Designing a minibinder against Regulator of G-protein signaling 1

The target was Regulator of G-protein signaling 1 from the meerkat, Suricata suricatta, a member of a protein family that helps switch off G-protein signals. The site was a largely helical surface where aromatic and aliphatic side chains lay among polar and charged ones.

The target sequence, which may cover just one domain: DRSKAQFYRSLSSCVTVDRCVWLQIIGQDVFGSFLKSEFSEENIEFWLACEDYKKTESDLLHCKAEKIYKAFVHSDAAKQINIDFRTRESTAKKIKAPTPTCFDEAQKVIYTLMEKDSYPRFLKSSVYLNLLNELQANSLK

The starting binder, a 63-residue minibinder: QKTKKEKEQLEAKLALLAVAFMFIVQKFKSNGGSMSDEELKELVKRLKKTIKEIDEVMEKLEQ

Structure prediction before any mutation:
Amino acid sequence: DRSKAQFYRSLSSCVTVDRCVWLQIIGQDVFGSFLKSEFSEENIEFWLACEDYKKTESDLLHCKAEKIYKAFVHSDAAKQINIDFRTRESTAKKIKAPTPTCFDEAQKVIYTLMEKDSYPRFLKSSVYLNLLNELQANSLK
Amino acid sequence: QKTKKEKEQLEAKLALLAVAFMFIVQKFKSNGGSMSDEELKELVKRLKKTIKEIDEVMEKLEQ
Repeated sequence: DRSKAQFYRSLSSCVTVDRCVWLQIIGQDVFGSFLKSEFSEENIEFWLACEDYKKTESDLLHCKAEKIYKAFVHSDAAKQINIDFRTRESTAKKIKAPTPTCFDEAQKVIYTLMEKDSYPRFLKSSVYLNLLNELQANSLK
Repeated sequence: QKTKKEKEQLEAKLALLAVAFMFIVQKFKSNGGSMSDEELKELVKRLKKTIKEIDEVMEKLEQ
């Protein structure tokens, strides 16, 4: 928690709250567009829905949990995320009596997938490589 | 004054840096409670470096 306090102090000393939100929105949009090109945009959509869920009033938790579960987690979900069976079952049990943390395990799995699988591919993608080539060409002028 | 191409390149670099920034903040939000002190210190180092690069790009865009 000293390191956690240091993280927040470093963040707040370097960017305003508005700038931090703005940068995250830009990053989410850019990375989401990449995921869409790989037909996996549901991963970041799920992650963001979980962040919104944590801020939800207690009397709305059950309704919102059911919507997230049906859209992203259920075996027949139209936007089914790629999580293991154990995580899927654990989440299914938790949403029967939803708390603010009922999606935390699934959310962590999806974040790890994006960080370890999708993000390296983003860095190797033609979008990223084209940007690097343009930057190199401009610097030679 | 910047050409249209130069502005687009800076905006593209900002977009790449914003993705890196997003992952740093999301990693902290998702894993911060379970990260070792050493992992958190490395994340803070990445944060500071990324913010510095963003500031440099933003400064050039404002010129």

The binder's first helix ran across target residues including Phe31, Tyr111, Tyr119 and Phe122, while its second lay against the stretch from Ser3 to Leu23. Each trial made one mutation in the best design so far, called the reference. All structures and outcomes were computed rather than measured, with each effect judged by comparing how well the modelled interfaces scored.

The first trial, L40I, scored far below the starting design. Leu40, in the binder's second helix, had rested against target Ser3, and with isoleucine the binder could not be placed reliably. Isoleucine branches closer to the backbone and suits a helix less well, but that modest contact did not explain so large a loss.

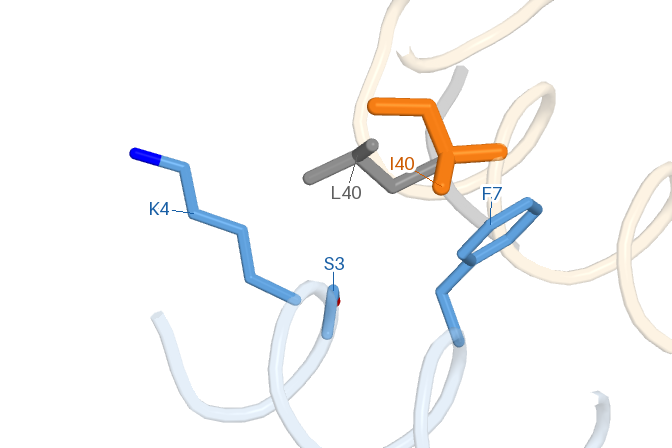
L40I near target Ser3, Lys4 and Phe7, with the old side chain gray, the new one orange and target residues blue. The close-ups each come from a single predicted structure, whose polar contacts are dashed; only those that persist from model to model count as bonds in the text.

F21V, in the first helix, sharply reduced predicted binding. The binder's phenylalanine had nestled among target Leu11, Cys20, Leu23 and Gln24. The variant had no dependable binding arrangement, probably because valine was too short to fill the space the ring had occupied.

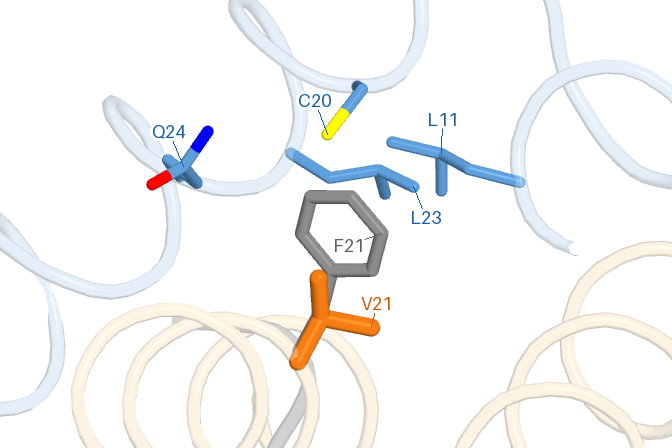
F21V with target Leu11, Cys20, Leu23 and Gln24.

With F23A, the binder was predicted to bind much more weakly. Its Phe23 had lain against target Phe31, Tyr111, Met114, Glu115 and Tyr119, with a backbone hydrogen bond to Tyr111. Cutting the side chain to a methyl group presumably left that largely aromatic patch uncovered, and no convincing complex emerged.

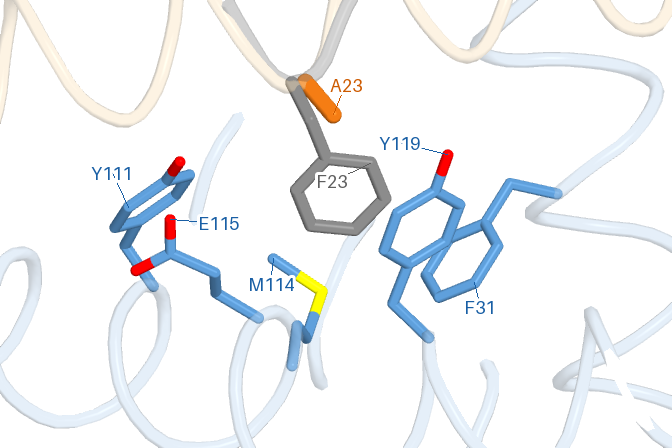
F23A with target Phe31, Tyr111, Met114, Glu115 and Tyr119.

M58L, near the end of the second helix, scored far below the reference. The binder's Met58 had leaned on target Trp22, whereas the leucine variant's placement was uncertain. A flexible, sulfur-containing chain may fit against an indole ring in a way that branched leucine cannot.

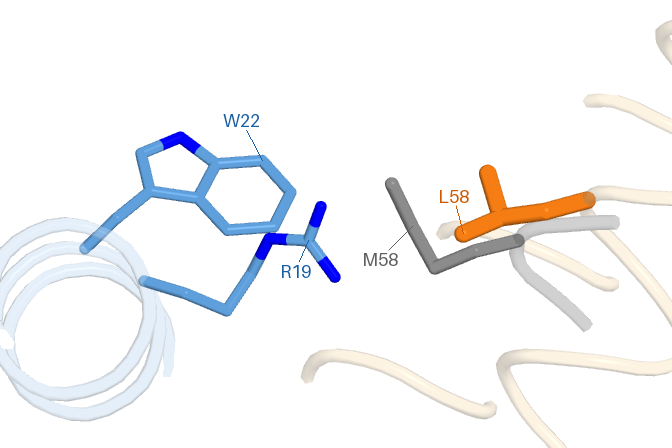
M58L beside target Arg19 and Trp22.

L16V improved predicted binding and became the reference. In the binder's first helix, Leu16 had touched target Phe122, Tyr128 and Leu131. Valine kept Phe122 and Tyr128 but let go of Leu131, and binder Ala18 lost its contact with target Leu23. A smaller hydrophobic group may have let the helix sit more comfortably, though the contacts alone did not account for the gain.

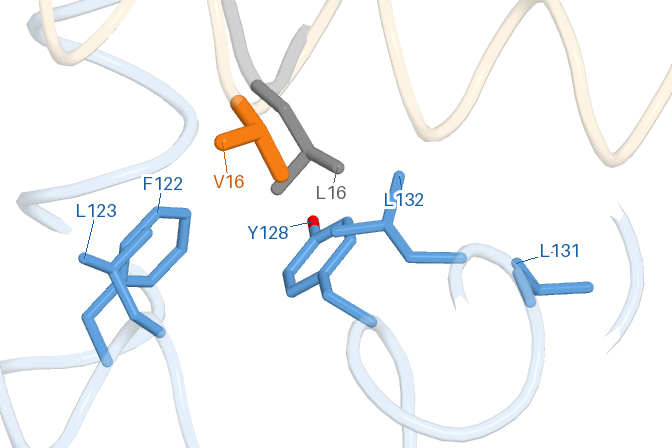
L16V among target Phe122, Leu123, Tyr128, Leu131 and Leu132.

A18V greatly reduced predicted binding relative to this new reference. The binder's Ala18 had touched only target Ile26, while valine also reached Leu23 and Gly27. Further along, however, binder Ile24 came away from target Phe7. The extra bulk may have acted as a wedge where the helices needed to approach closely.

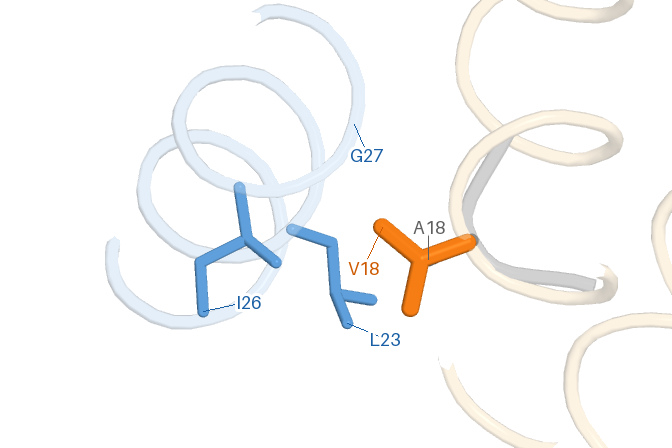
A18V facing target Leu23, Ile26 and Gly27.

F23V was predicted to bind far more weakly. The contacts of the binder's ring with target Phe31, Tyr111 and their neighbors gave way to a complex too uncertain to interpret. Together with the alanine result, this suggested that a hydrophobic side chain here also needed reach.

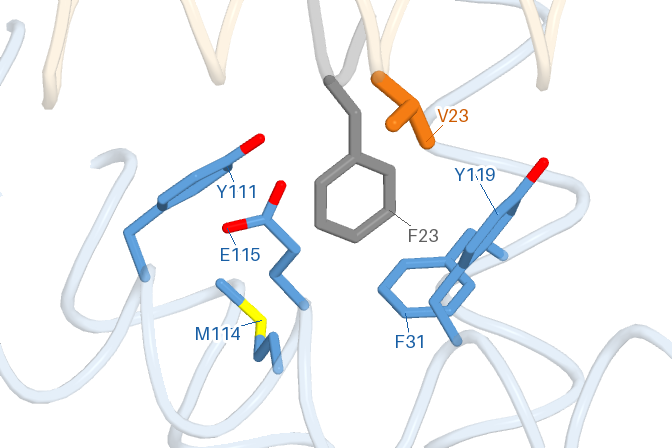
F23V with target Phe31, Tyr111, Met114, Glu115 and Tyr119.

K13A scored above the reference and was carried forward with L16V. The binder's Lys13 had lain against target Leu135, and alanine touched Leu131 instead. Further along the first helix, binder Lys29 gained a contact with target Trp47, and binder Ser30 formed a hydrogen bond to the same residue. Replacing a long, charged side chain with a small, helix-favoring one plausibly suited this leucine-rich surface and helped the whole helix settle.

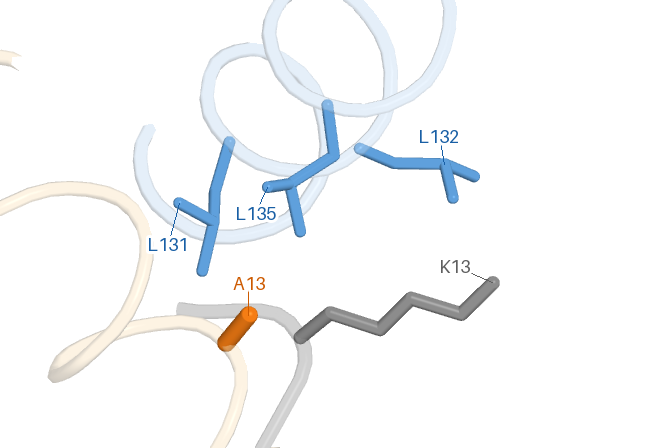
K13A beside target Leu131, Leu132 and Leu135.

S34Q left predicted binding essentially unchanged and was not kept. At the end of the binder's first helix, Ser34 had only grazed target Lys108, and glutamine found no lasting partner. Binder Lys29 traded target Trp47 for a salt bridge with Glu51, and binder Leu40 picked up target Gln6, with no net benefit.

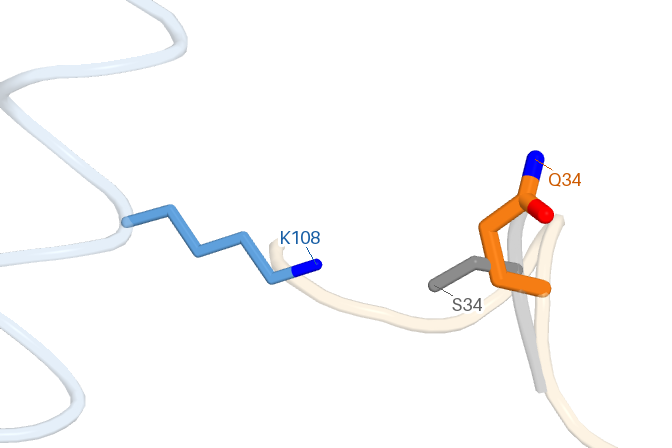
S34Q near target Lys108.

F21W reduced predicted binding. Tryptophan preserved the binder's contacts with target Leu11, Cys20 and Leu23 but lost Gln24. Binder Val25 also parted from target Gln24, and binder Ala12 from target Leu131. Since the larger ring cost less than valine had, this pocket seemed to need a substantial side chain, with phenylalanine the closest fit of those tried.

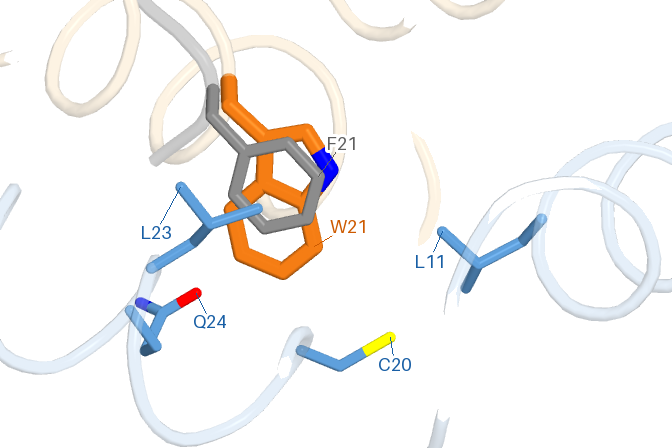
F21W with target Leu11, Cys20, Leu23 and Gln24.

A13V scored about level with the reference, so alanine stayed. The binder's Ala13 had sat against target Leu131, whereas valine merely brushed Leu132, and neighboring binder Ala12 lost Leu131 too. Either small, uncharged residue appeared acceptable, which hinted that the earlier gain here owed more to removing lysine than to touching Leu131.

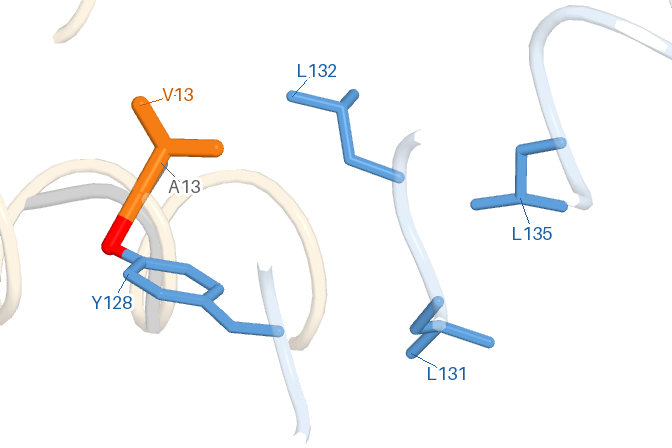
A13V near target Tyr128, Leu131, Leu132 and Leu135.

With D37H, predicted binding was strongly reduced. Asp37, at the start of the binder's second helix, had made only glancing contact with target Ser3, and histidine had no consistent partner. The binder shifted, separating its Met22 from target Gly27 and Ile44 and its Ile24 from target Phe7. Aspartate often stabilizes the beginning of a helix, so its value may have lain in maintaining the binder's own shape.

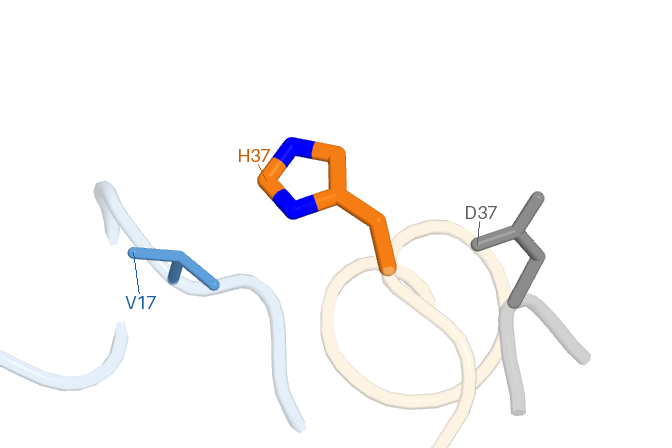
D37H with target Val17.

F23E scored far below the reference. Where the binder's phenylalanine had covered the patch around target Tyr111 and Tyr119, glutamate yielded no trustworthy placement. Burying a carboxylate among aromatic rings is costly, and the negative charge of target Glu115 probably added repulsion.

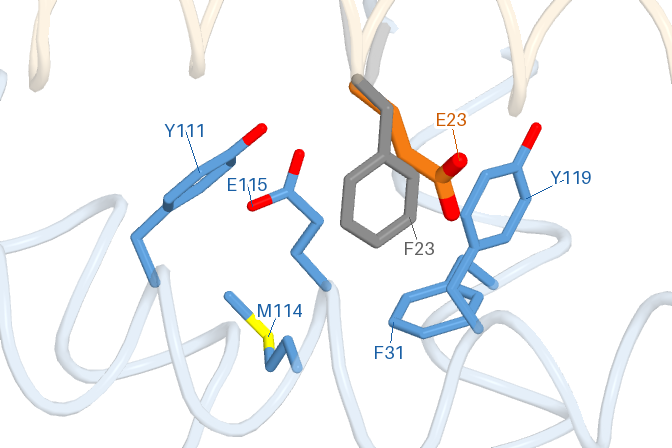
F23E with target Phe31, Tyr111, Met114, Glu115 and Tyr119.

S30Y made no appreciable difference to predicted binding, and the binder kept Ser30. Tyrosine retained serine's hydrogen bond to target Trp47 and its contact with Tyr111, and also reached Lys108. Nearby, binder Gln26 gained a hydrogen bond to target Gln24, and binder Lys27 exchanged packing against target Tyr111 for a backbone hydrogen bond. Binder Lys29 switched from target Trp47 to Glu51, while binder Met22 lost target Ile44. The gains and losses apparently balanced.

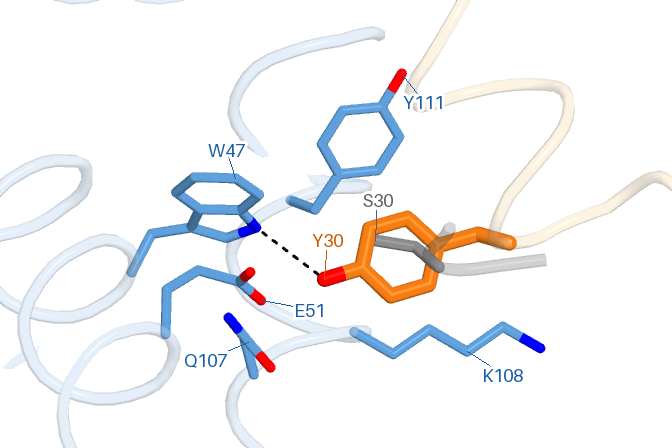
S30Y among target Trp47, Glu51, Gln107, Lys108 and Tyr111.

F23M was predicted to bind more tightly and joined L16V and K13A in the reference. The binder's new methionine kept the backbone hydrogen bond to target Tyr111 and still lay against Tyr111, Glu115 and Tyr119, although it gave up Phe31 and Met114. An aromatic ring was therefore not required. Methionine is longer than alanine or valine and lacks glutamate's charge, and its flexibility may have let it fit against the tyrosines more easily than a rigid ring.

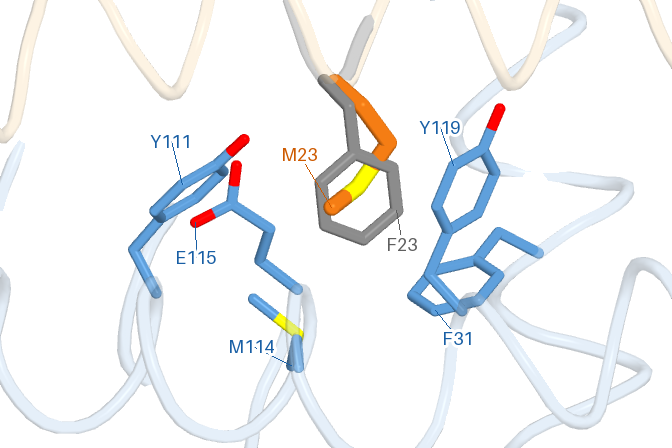
F23M with target Phe31, Tyr111, Met114, Glu115 and Tyr119.

M22W scored below the updated reference. The binder's Met22 had fitted against target Gly27, Gln28, Phe31 and Ile44. Tryptophan kept these and added Gln24 and Trp47, while binder Gln26 gained a hydrogen bond to target Gln24 and binder Lys29 lost target Trp47. The bulky indole touched more of the target but may have crowded a space that methionine already filled well.

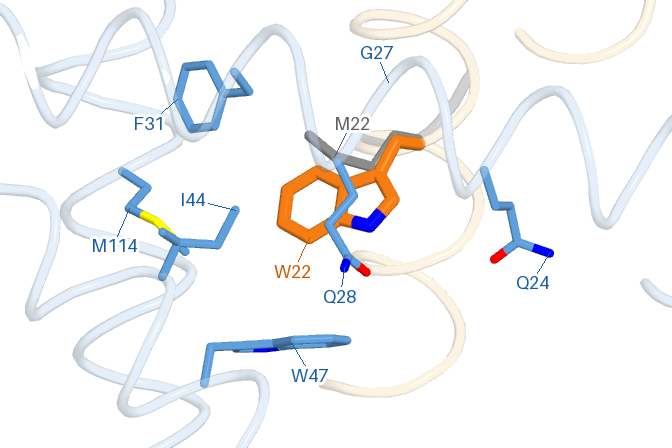
M22W among target Gln24, Gly27, Gln28, Phe31, Ile44, Trp47 and Met114.

After Q9E, predicted binding was about the same, and the reference stood. Gln9, early in the binder's first helix, had formed a hydrogen bond with target Glu134, and glutamate put a like charge beside that residue instead. The expected repulsion had little effect, perhaps because water screened it at this edge of the interface.

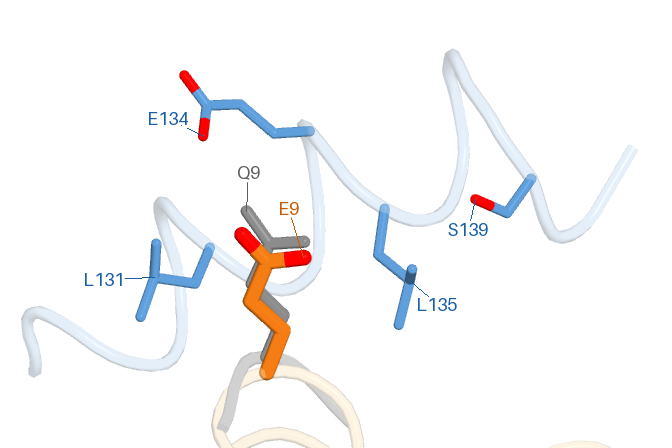
Q9E near target Leu131, Glu134, Leu135 and Ser139.

V16Q scored far below the reference. The binder's Val16 had rested on target Phe122, and with glutamine no reliable complex was found. Leucine and valine had both been accommodated here, so a polar amide was probably a poor match for this hydrophobic surface.

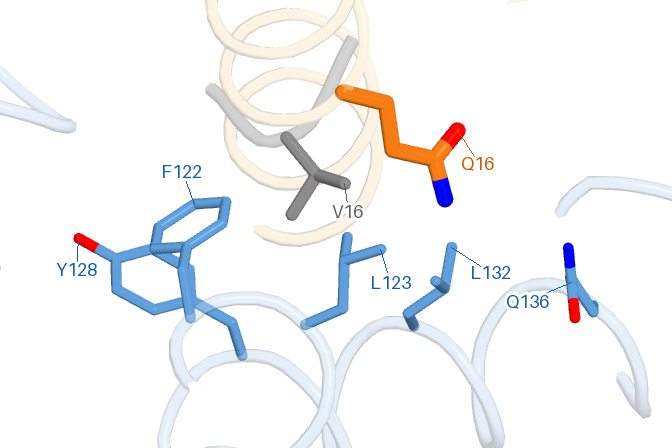
V16Q among target Phe122, Leu123, Tyr128, Leu132 and Gln136.

Q9K left predicted binding practically unchanged and was not adopted. In place of glutamine's hydrogen bond, the binder's lysine lay against target Glu134 and formed a salt bridge with it, while binder Lys29 gained a salt bridge to target Glu51. With neither a negative nor a positive charge making a clear difference, binder position 9 seemed to contribute little.

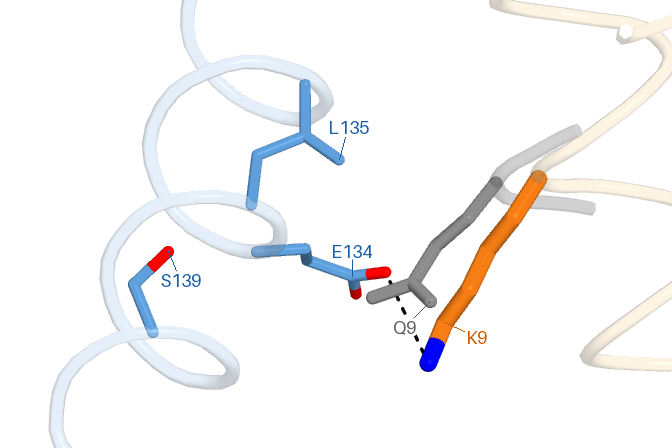
Q9K near target Glu134, Leu135 and Ser139.

The best design overall carried K13A, L16V and F23M, and it was predicted to bind far more tightly than the starting binder, with a confidently modelled interface.

Its sequence: QKTKKEKEQLEAALAVLAVAFMMIVQKFKSNGGSMSDEELKELVKRLKKTIKEIDEVMEKLEQ

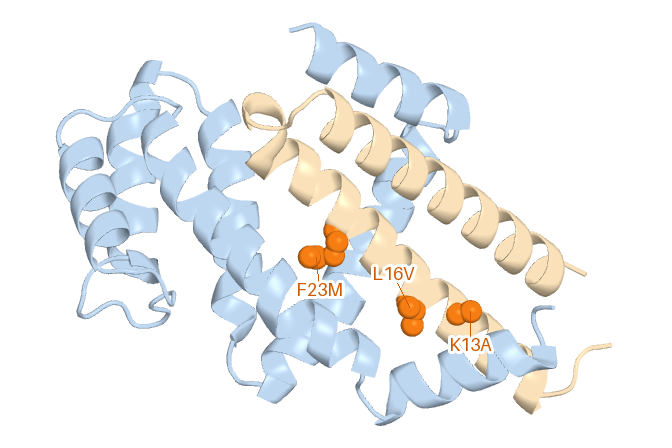
The whole final complex, with the target pale blue, the binder pale orange and the side chains changed by K13A, L16V and F23M as orange spheres.

Against this target, the predictions favored a closely fitted hydrophobic surface on the binder's first helix. Position 21 did best with phenylalanine against target Leu11, Cys20, Leu23 and Gln24, and position 22 with methionine against target Phe31 and Ile44. Position 23 called for a long, nonpolar side chain, preferably methionine, against target Tyr111 and Tyr119. Smaller residues were preferred earlier in the helix, with alanine or valine at 13, valine at 16 and alanine at 18. Binder Val19 also sat centrally, though it was never varied. In the second helix, the predictions favored retaining Asp37, Leu40 and Met58.

They disfavored shortening binder positions 21 or 23, adding bulk at 18, 21 or 22, and placing a polar group at 16 or a negative charge at 23. The mutations tried at 9, 30 and 34 made little difference. Predicted binding appeared to depend more on matching each side chain's size and shape to its space than on adding contacts.